Our target is the DNA-directed RNA polymerase subunit Rpo4 from the Asgard group, or possibly one domain of it.

Here is the target sequence: MEDIKMVKEKIKETQLTLAEVKNILQKREKEGELSYVQRVTLDYANKMTSLTVQQARSLVKELVNMGVSENTAIQIVNALPEYKEELNVFLTGEKNFAPEEIEAMLKKIKEYKQ

And here is the minibinder we start from: SEEERELEELAAQFLDLVDEAERSGAAKRAASPFLSKVAVALAIDDIESAREALEPMEDVLDRLRRRR

Computed backbone of the complex, before any changes:
Amino acid sequence: MEDIKMVKEKIKETQLTLAEVKNILQKREKEGELSYVQRVTLDYANKMTSLTVQQARSLVKELVNMGVSENTAIQIVNALPEYKEELNVFLTGEKNFAPEEIEAMLKKIKEYKQ
Amino acid sequence: SEEERELEELAAQFLDLVDEAERSGAAKRAASPFLSKVAVALAIDDIESAREALEPMEDVLDRLRRRR
Repeated sequence: MEDIKMVKEKIKETQLTLAEVKNILQKREKEGELSYVQRVTLDYANKMTSLTVQQARSLVKELVNMGVSENTAIQIVNALPEYKEELNVFLTGEKNFAPEEIEAMLKKIKEYKQ
Repeated sequence: SEEERELEELAAQFLDLVDEAERSGAAKRAASPFLSKVAVALAIDDIESAREALEPMEDVLDRLRRRR
């Protein structure tokens, strides 16, 4: 049996992608009617991302491999910025990246959005 | 319950700010660091995190309103 305390700690420490939010709420919708709050949240997640959970987590991992912190990578994947000005908003708290690194991030994001 | 009412109030506030953020590119960029944080917090019924993300989002959008 898994340690219940360890499972709860993983949930508290894990930030969710919007793809994961969508999956959670779509499952709840199949099991019953969504609350007002759940409907608002699912509608937002649907509008913001068409990525699967696997695609979203893969992109998080690629951004982390480029030197972005995991929490920032998740925020970037949830916004899927198209332009440098949008991406730079998320990188404010990170190390300084060279212009080439920022362009590589944007290119990778564009590859997933297609 | 009281928690349900708080979450509903926060969700209504979120919808208003999402709608405002979509009015311009500047509003969208200003709000973008906070939008998904609110959504994730609401998905897991995390009232404190939702408030923490909503407050600065309202502030930055309010600043843009006042420029006009």

Every structure I describe is computed, and every gain, loss or tie is an estimate rather than a measurement.

We begin by changing binder arginine 63 to glutamate, and the mutant ranks lower than the starting design. Neither side chain, out on helix 3, keeps hold of the target. Elsewhere, binder Leu35 settles against target Tyr44, but contacts with target Leu18, Glu85 and Val89 drop away. The charge reversal may act indirectly; nothing at the position itself explains the result.

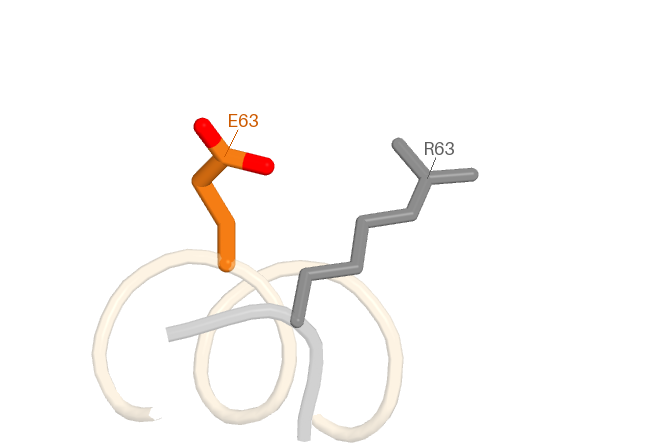
Arginine 63 to glutamate, with no target residue near enough to draw; in the close-ups, old side chains are gray, new ones orange and target residues blue. Dashes in these pictures mark polar contacts in a single prediction; the discussion ignores those that don't recur across predictions.

Now take binder leucine 35 to tyrosine. Predicted affinity is far lower. The leucine, on helix 2, only grazes target Tyr44, and with tyrosine there the model cannot place the binder reliably. Perhaps the ring is too bulky, but we have no trustworthy contacts to check that against.

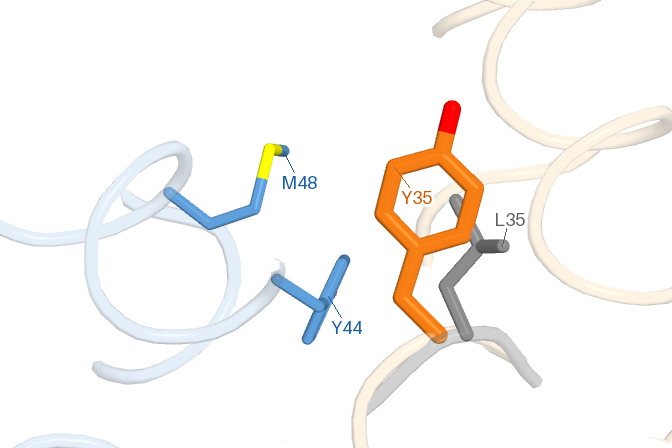
Leucine 35 to tyrosine, with target Tyr44 and Met48.

What about leucine 35 to isoleucine? By the model, this mutant is much less likely to bind. Isoleucine actually rests against target Tyr44 more fully than leucine does, so the contacts don't explain the drop. Its branch close to the backbone may suit the helix poorly.

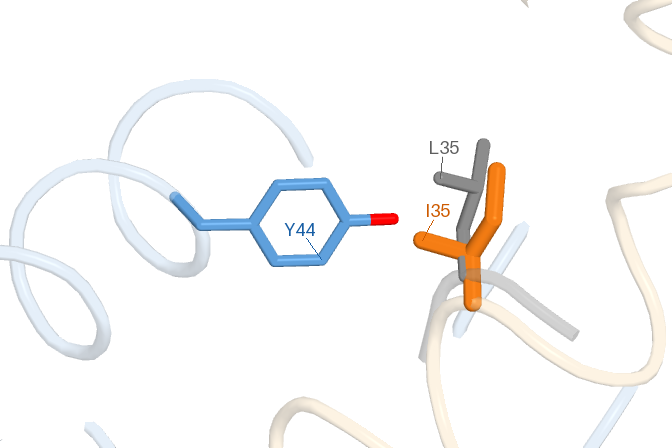
Isoleucine replacing leucine 35, beside target Tyr44.

Let's combine arginine 29 to tyrosine, proline 33 to alanine and leucine 35 to isoleucine, all on binder helix 2. The modelled interaction gets much weaker. Arg29 lies against target Glu85 and Glu86, whereas the tyrosine spreads over Ala79, Pro81, Glu86, Val89 and Phe90, hydrogen bonding to Glu86. Position 33 trades target Val89 for Gln75, and Ile35 again meets target Tyr44.

The binder also gains contact with target Val21 and Leu25, while Glu8, Ser36 and Lys37 each lose a partner. Since Ile35 is very costly alone, we can't judge the other two mutations. We keep the starting design.

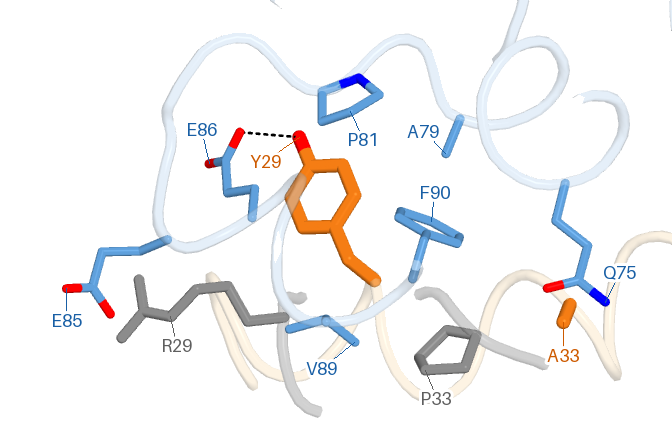
Arginine 29 to tyrosine and proline 33 to alanine, with target Gln75, Ala79, Pro81, Glu85, Glu86, Val89 and Phe90.

Next come leucine 35 to glutamate, lysine 37 to arginine and isoleucine 44 to leucine, again on helix 2. Predicted affinity is higher. Binder Glu35 lies along target Tyr44 and hydrogen bonds to it, something leucine's side chain cannot do. Arg37 has a lighter touch on target Gln75 than the lysine has. And where binder Ile44 just brushes target Leu16, Leu44 nestles against both Glu13 and Leu16, in a loop.

This mutant alone can't divide the credit. All three mutations go forward, and this becomes the working design.

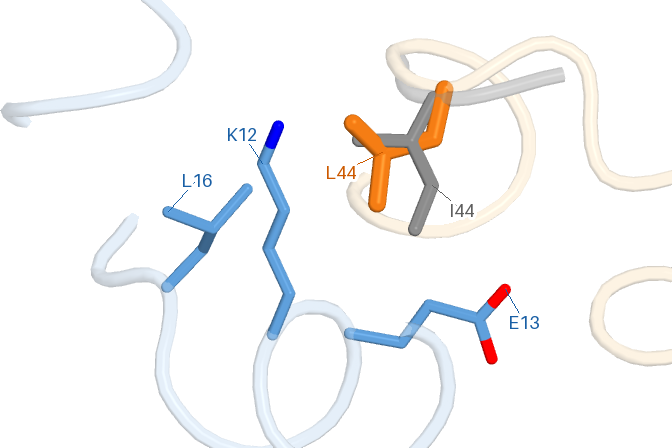
Isoleucine 44 to leucine, near target Lys12, Glu13 and Leu16.

On that background, we change binder valine 40 to histidine, and the mutant ranks far lower. Both side chains reach target Leu16 from helix 2, but with histidine the whole binder shifts. Its Pro33 slides from target Val89 to Gln75, its Arg29 from Glu85 to Val89, and its Ala11 leaves Tyr36. My inference is that a larger, more polar ring doesn't fit the hydrophobic space that valine fills.

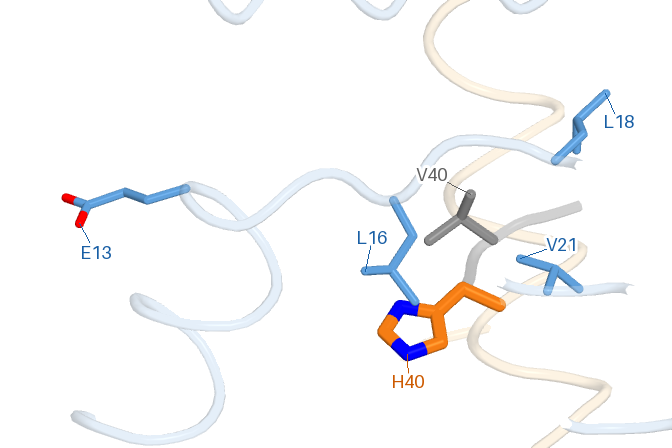
Valine 40 to histidine, among target Glu13, Leu16, Leu18 and Val21.

With binder alanine 53 to leucine, on helix 3, the modelled interaction gets stronger. The alanine has no lasting contact with the target, and the leucine only skims Glu13. Farther off, binder Arg29 picks up target Val89. Those are small changes, so leucine may help by steadying the binder's own helices, though that is a guess. Leu53 joins the working design.

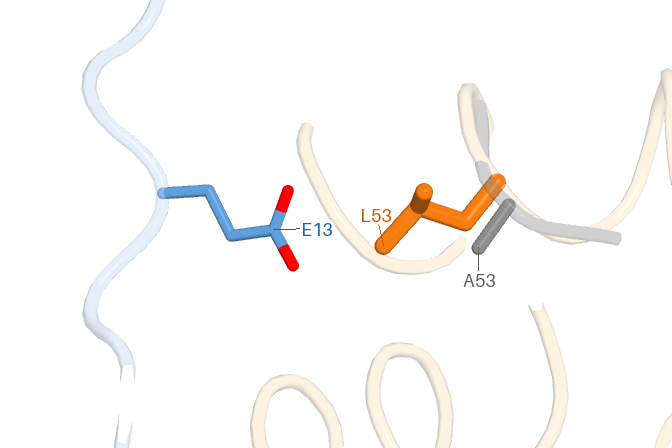
Leucine in place of alanine 53, with target Glu13.

Suppose we turn binder glutamate 35 back to leucine. Predicted affinity is lower. The hydrogen bond to target Tyr44 disappears, leaving only a glancing contact. Binder Glu8 and Ala11 come off target Tyr36, and Arg29 comes off Glu86. New contacts, including a salt bridge from binder Lys28 to target Glu86, don't compensate.

Here we have isolated Glu35, and it does contribute. It beats leucine, which in turn beats isoleucine and tyrosine, suggesting that this spot prefers a flexible hydrogen-bond acceptor to hydrophobic bulk.

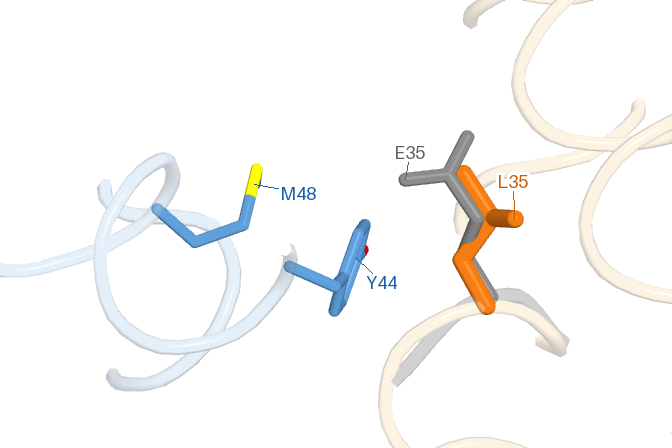
Glutamate 35 back to leucine, with target Tyr44 and Met48.

Now we try alanine 11 to valine, leucine 15 to glutamine and arginine 37 to glutamine in the binder. The model makes this mutant less likely to bind. On helix 1, Val11 keeps alanine's contacts with target Tyr36 and Val37 and adds Val40, which Gln15 also meets, as the leucine does. Binder Glu8 loses target Tyr36.

In the working design as it now stands, binder Arg37 touches target Gln75 and forms a salt bridge with Glu13; glutamine keeps only Gln75. Losing that charge pair is a plausible cost, as is crowding by the valine, but we can't separate them.

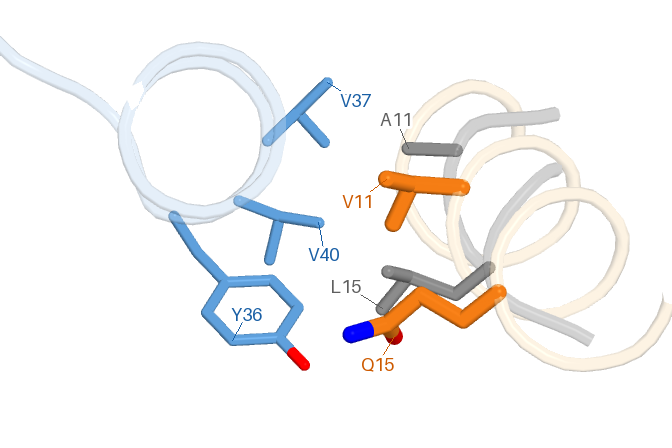
Alanine 11 to valine and leucine 15 to glutamine, facing target Tyr36, Val37 and Val40.

Binder leucine 15 to histidine, leucine 42 to tyrosine and alanine 43 to leucine together give a mutant that ranks lower. His15 keeps little of leucine's contact with target Val40. On helix 2, Tyr42 stays against target Val37, and Leu43 extends beyond alanine's partner, Val21, to Ile24 and Leu25. However, binder Leu44 loses target Leu16, and binder Asp46 comes close to target Glu13, negative against negative. Any of these changes might contribute.

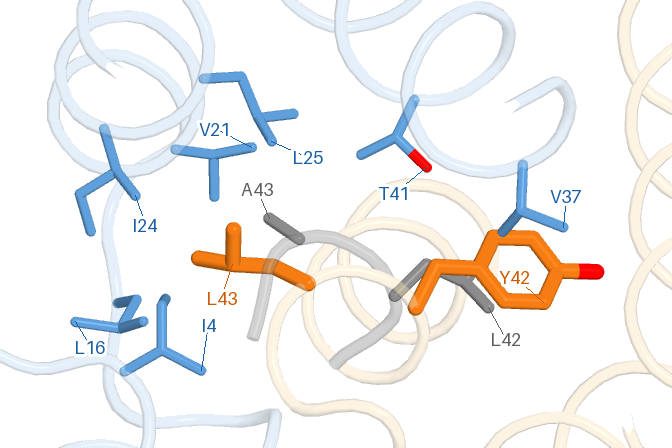
Alanine 43 to leucine and leucine 42 to tyrosine, with target Ile4, Leu16, Val21, Ile24, Leu25, Val37 and Thr41.

Changing only binder leucine 15 to glutamate leaves predicted affinity about the same. Glutamate retains the contact with target Val40 and adds a hydrogen bond to Tyr36, while binder Ala11 loses that same tyrosine. The gain and loss may cancel. Position 15 evidently tolerates a charge, but the working design keeps its leucine.

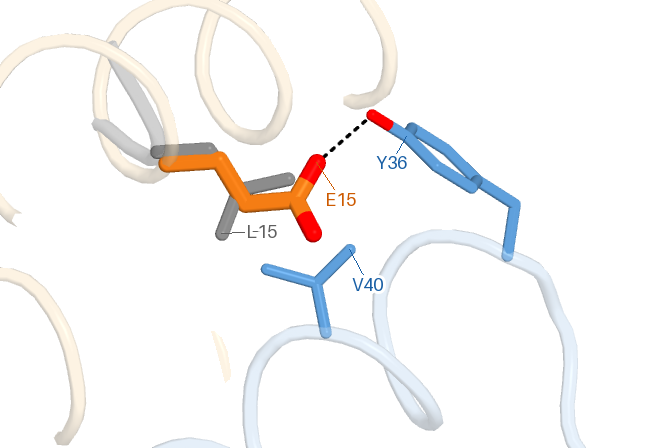
Leucine 15 to glutamate, beside target Tyr36 and Val40.

Take binder arginine 29 to glutamate, serine 36 to glycine and alanine 43 to leucine. The ranking hardly moves. Glu29 still touches target Glu86 but gives up Glu85 and Val89. Ser36 sits against target Leu18 and Asn78, whereas glycine merely grazes Leu18 and Tyr44. Leu43 again spans target Val21, Ile24 and Leu25, and binder Leu44 swaps target Leu16 for Val7, Lys8 and Lys12. New hydrophobic contact might offset the losses, but none of these mutations is tested alone, and none is kept.

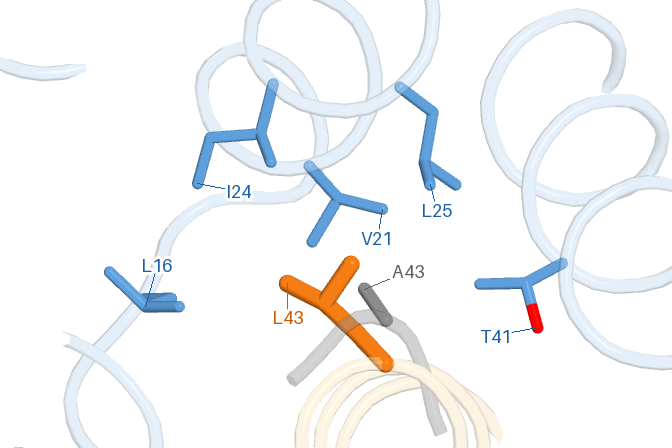
Alanine 43 to leucine, with target Leu16, Val21, Ile24, Leu25 and Thr41.

With binder leucine 15 to methionine, proline 33 to histidine and leucine 53 to arginine, the modelled interaction becomes far weaker. Locally, everything looks reasonable. Met15 preserves the contact with target Val40, His33 adds Phe90 to proline's Val89, and Arg53 turns a faint contact with Glu13 into a salt bridge.

Yet binder Arg29 lets go of target Glu85 and Val89, and Ala11 of Tyr36, despite new contacts with target Val21 and Ile11. Removing the helpful Leu53 or the rigid proline could be responsible; the contacts don't tell us.

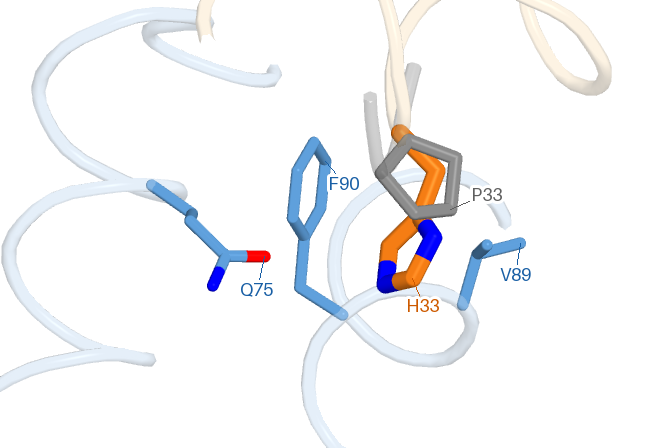
Proline 33 to histidine, near target Gln75, Val89 and Phe90.

Over on binder helix 3, glutamate 48 to proline makes no real difference to predicted affinity. Neither residue engages the target consistently. Proline often disrupts helices, but this position is near the start of one, where it is more easily accommodated.

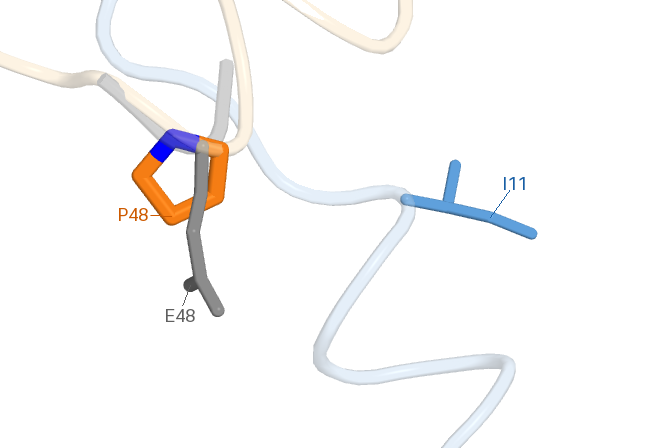
Glutamate 48 to proline, with target Ile11.

For binder glutamate 48 to aspartate, the mutant ranks about level with the working design. The charge stays and the side chain shortens, with still no persistent target contact, so there is little at the interface to change.

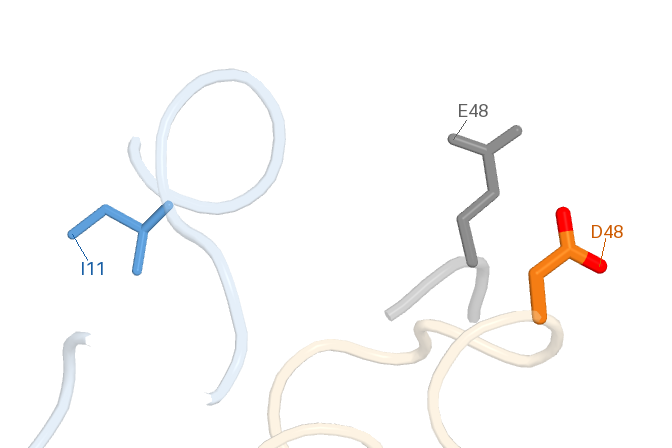
Aspartate replacing glutamate 48, with target Ile11.

Binder glutamate 48 to glutamine is, by the model, about as likely to bind as the working design. Glutamine also stays clear of the target, although binder Leu44 gains a contact with target Ile11. Neither charge nor shape seems to matter much at position 48 among these substitutions.

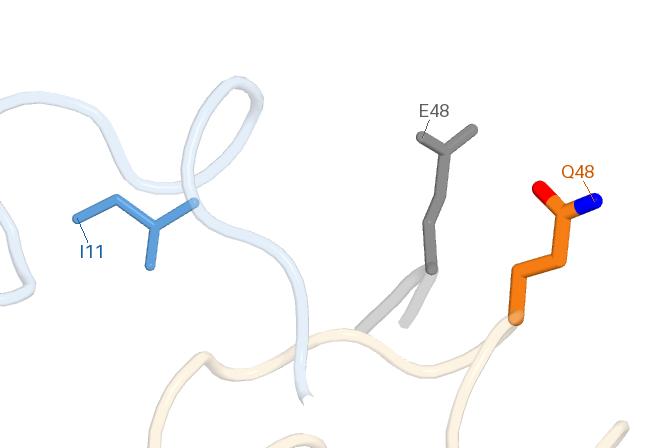
Glutamine replacing glutamate 48, with target Ile11.

When we change binder glutamate 52 to arginine, also on helix 3, the modelled interaction is essentially unchanged. The glutamate makes no regular contact, while arginine forms a salt bridge with target Glu13, and binder Leu44 again reaches target Ile11. Binder Arg37 already pairs with Glu13 in the working design, so perhaps another partner adds little.

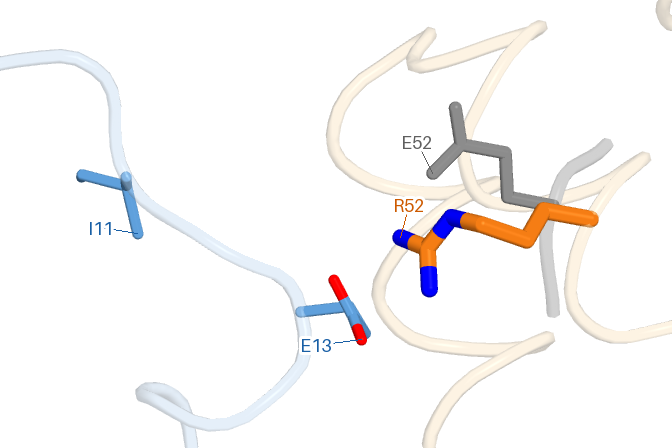
Glutamate 52 to arginine, with target Ile11 and Glu13.

The best design overall, then, carries leucine 35 to glutamate, lysine 37 to arginine, isoleucine 44 to leucine and alanine 53 to leucine. It ranks higher than the start, and its interface is predicted with confidence.

Here is its sequence: SEEERELEELAAQFLDLVDEAERSGAAKRAASPFESRVAVALALDDIESARELLEPMEDVLDRLRRRR

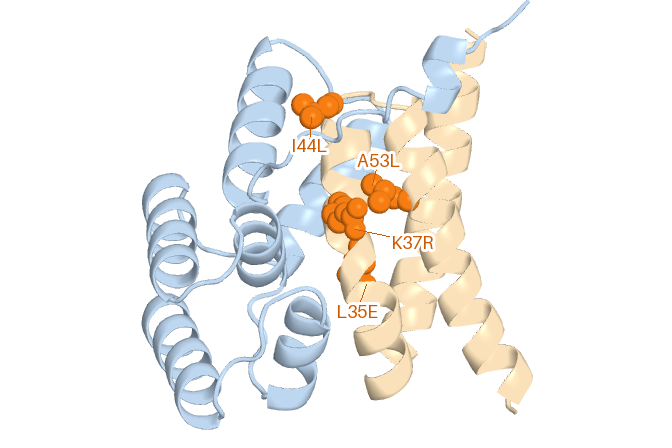
The whole final complex, with the target pale blue, the binder pale orange and the side chains that differ from the start as orange spheres.

So what does this target want? The predictions favor a largely hydrophobic interface carried by the binder's first two helices. Helix 1 sets Glu8, Ala11 and Leu15 against the target's Tyr36, Val37 and Val40 patch, and Phe14 and Val18 against its Tyr44. Helix 2 adds Ala39, Leu42 and Ala43 against target Tyr44, Val37 and Val21, respectively. Binder Ser36 meets target Leu18 and Asn78, while Arg29, Ser32 and Pro33 cover the target's Glu85 to Phe90 stretch.

The clearest predicted preferences are glutamate at binder position 35, hydrogen bonding to target Tyr44; a compact hydrophobic residue at 40, against target Leu16; and leucine over alanine at 53. Arg37 near target Glu13 and Leu44 against target Leu16 belong to the best design, though neither is tested alone. There is latitude at binder positions 15, 48 and 52.

The predictions argue against tyrosine or isoleucine at binder position 35, histidine at 40 and glutamate at 63. They also warn against trusting an added contact for its own sake: on this target, a new salt bridge or hydrogen bond often brings no predicted gain, so check what the rest of the interface gives up.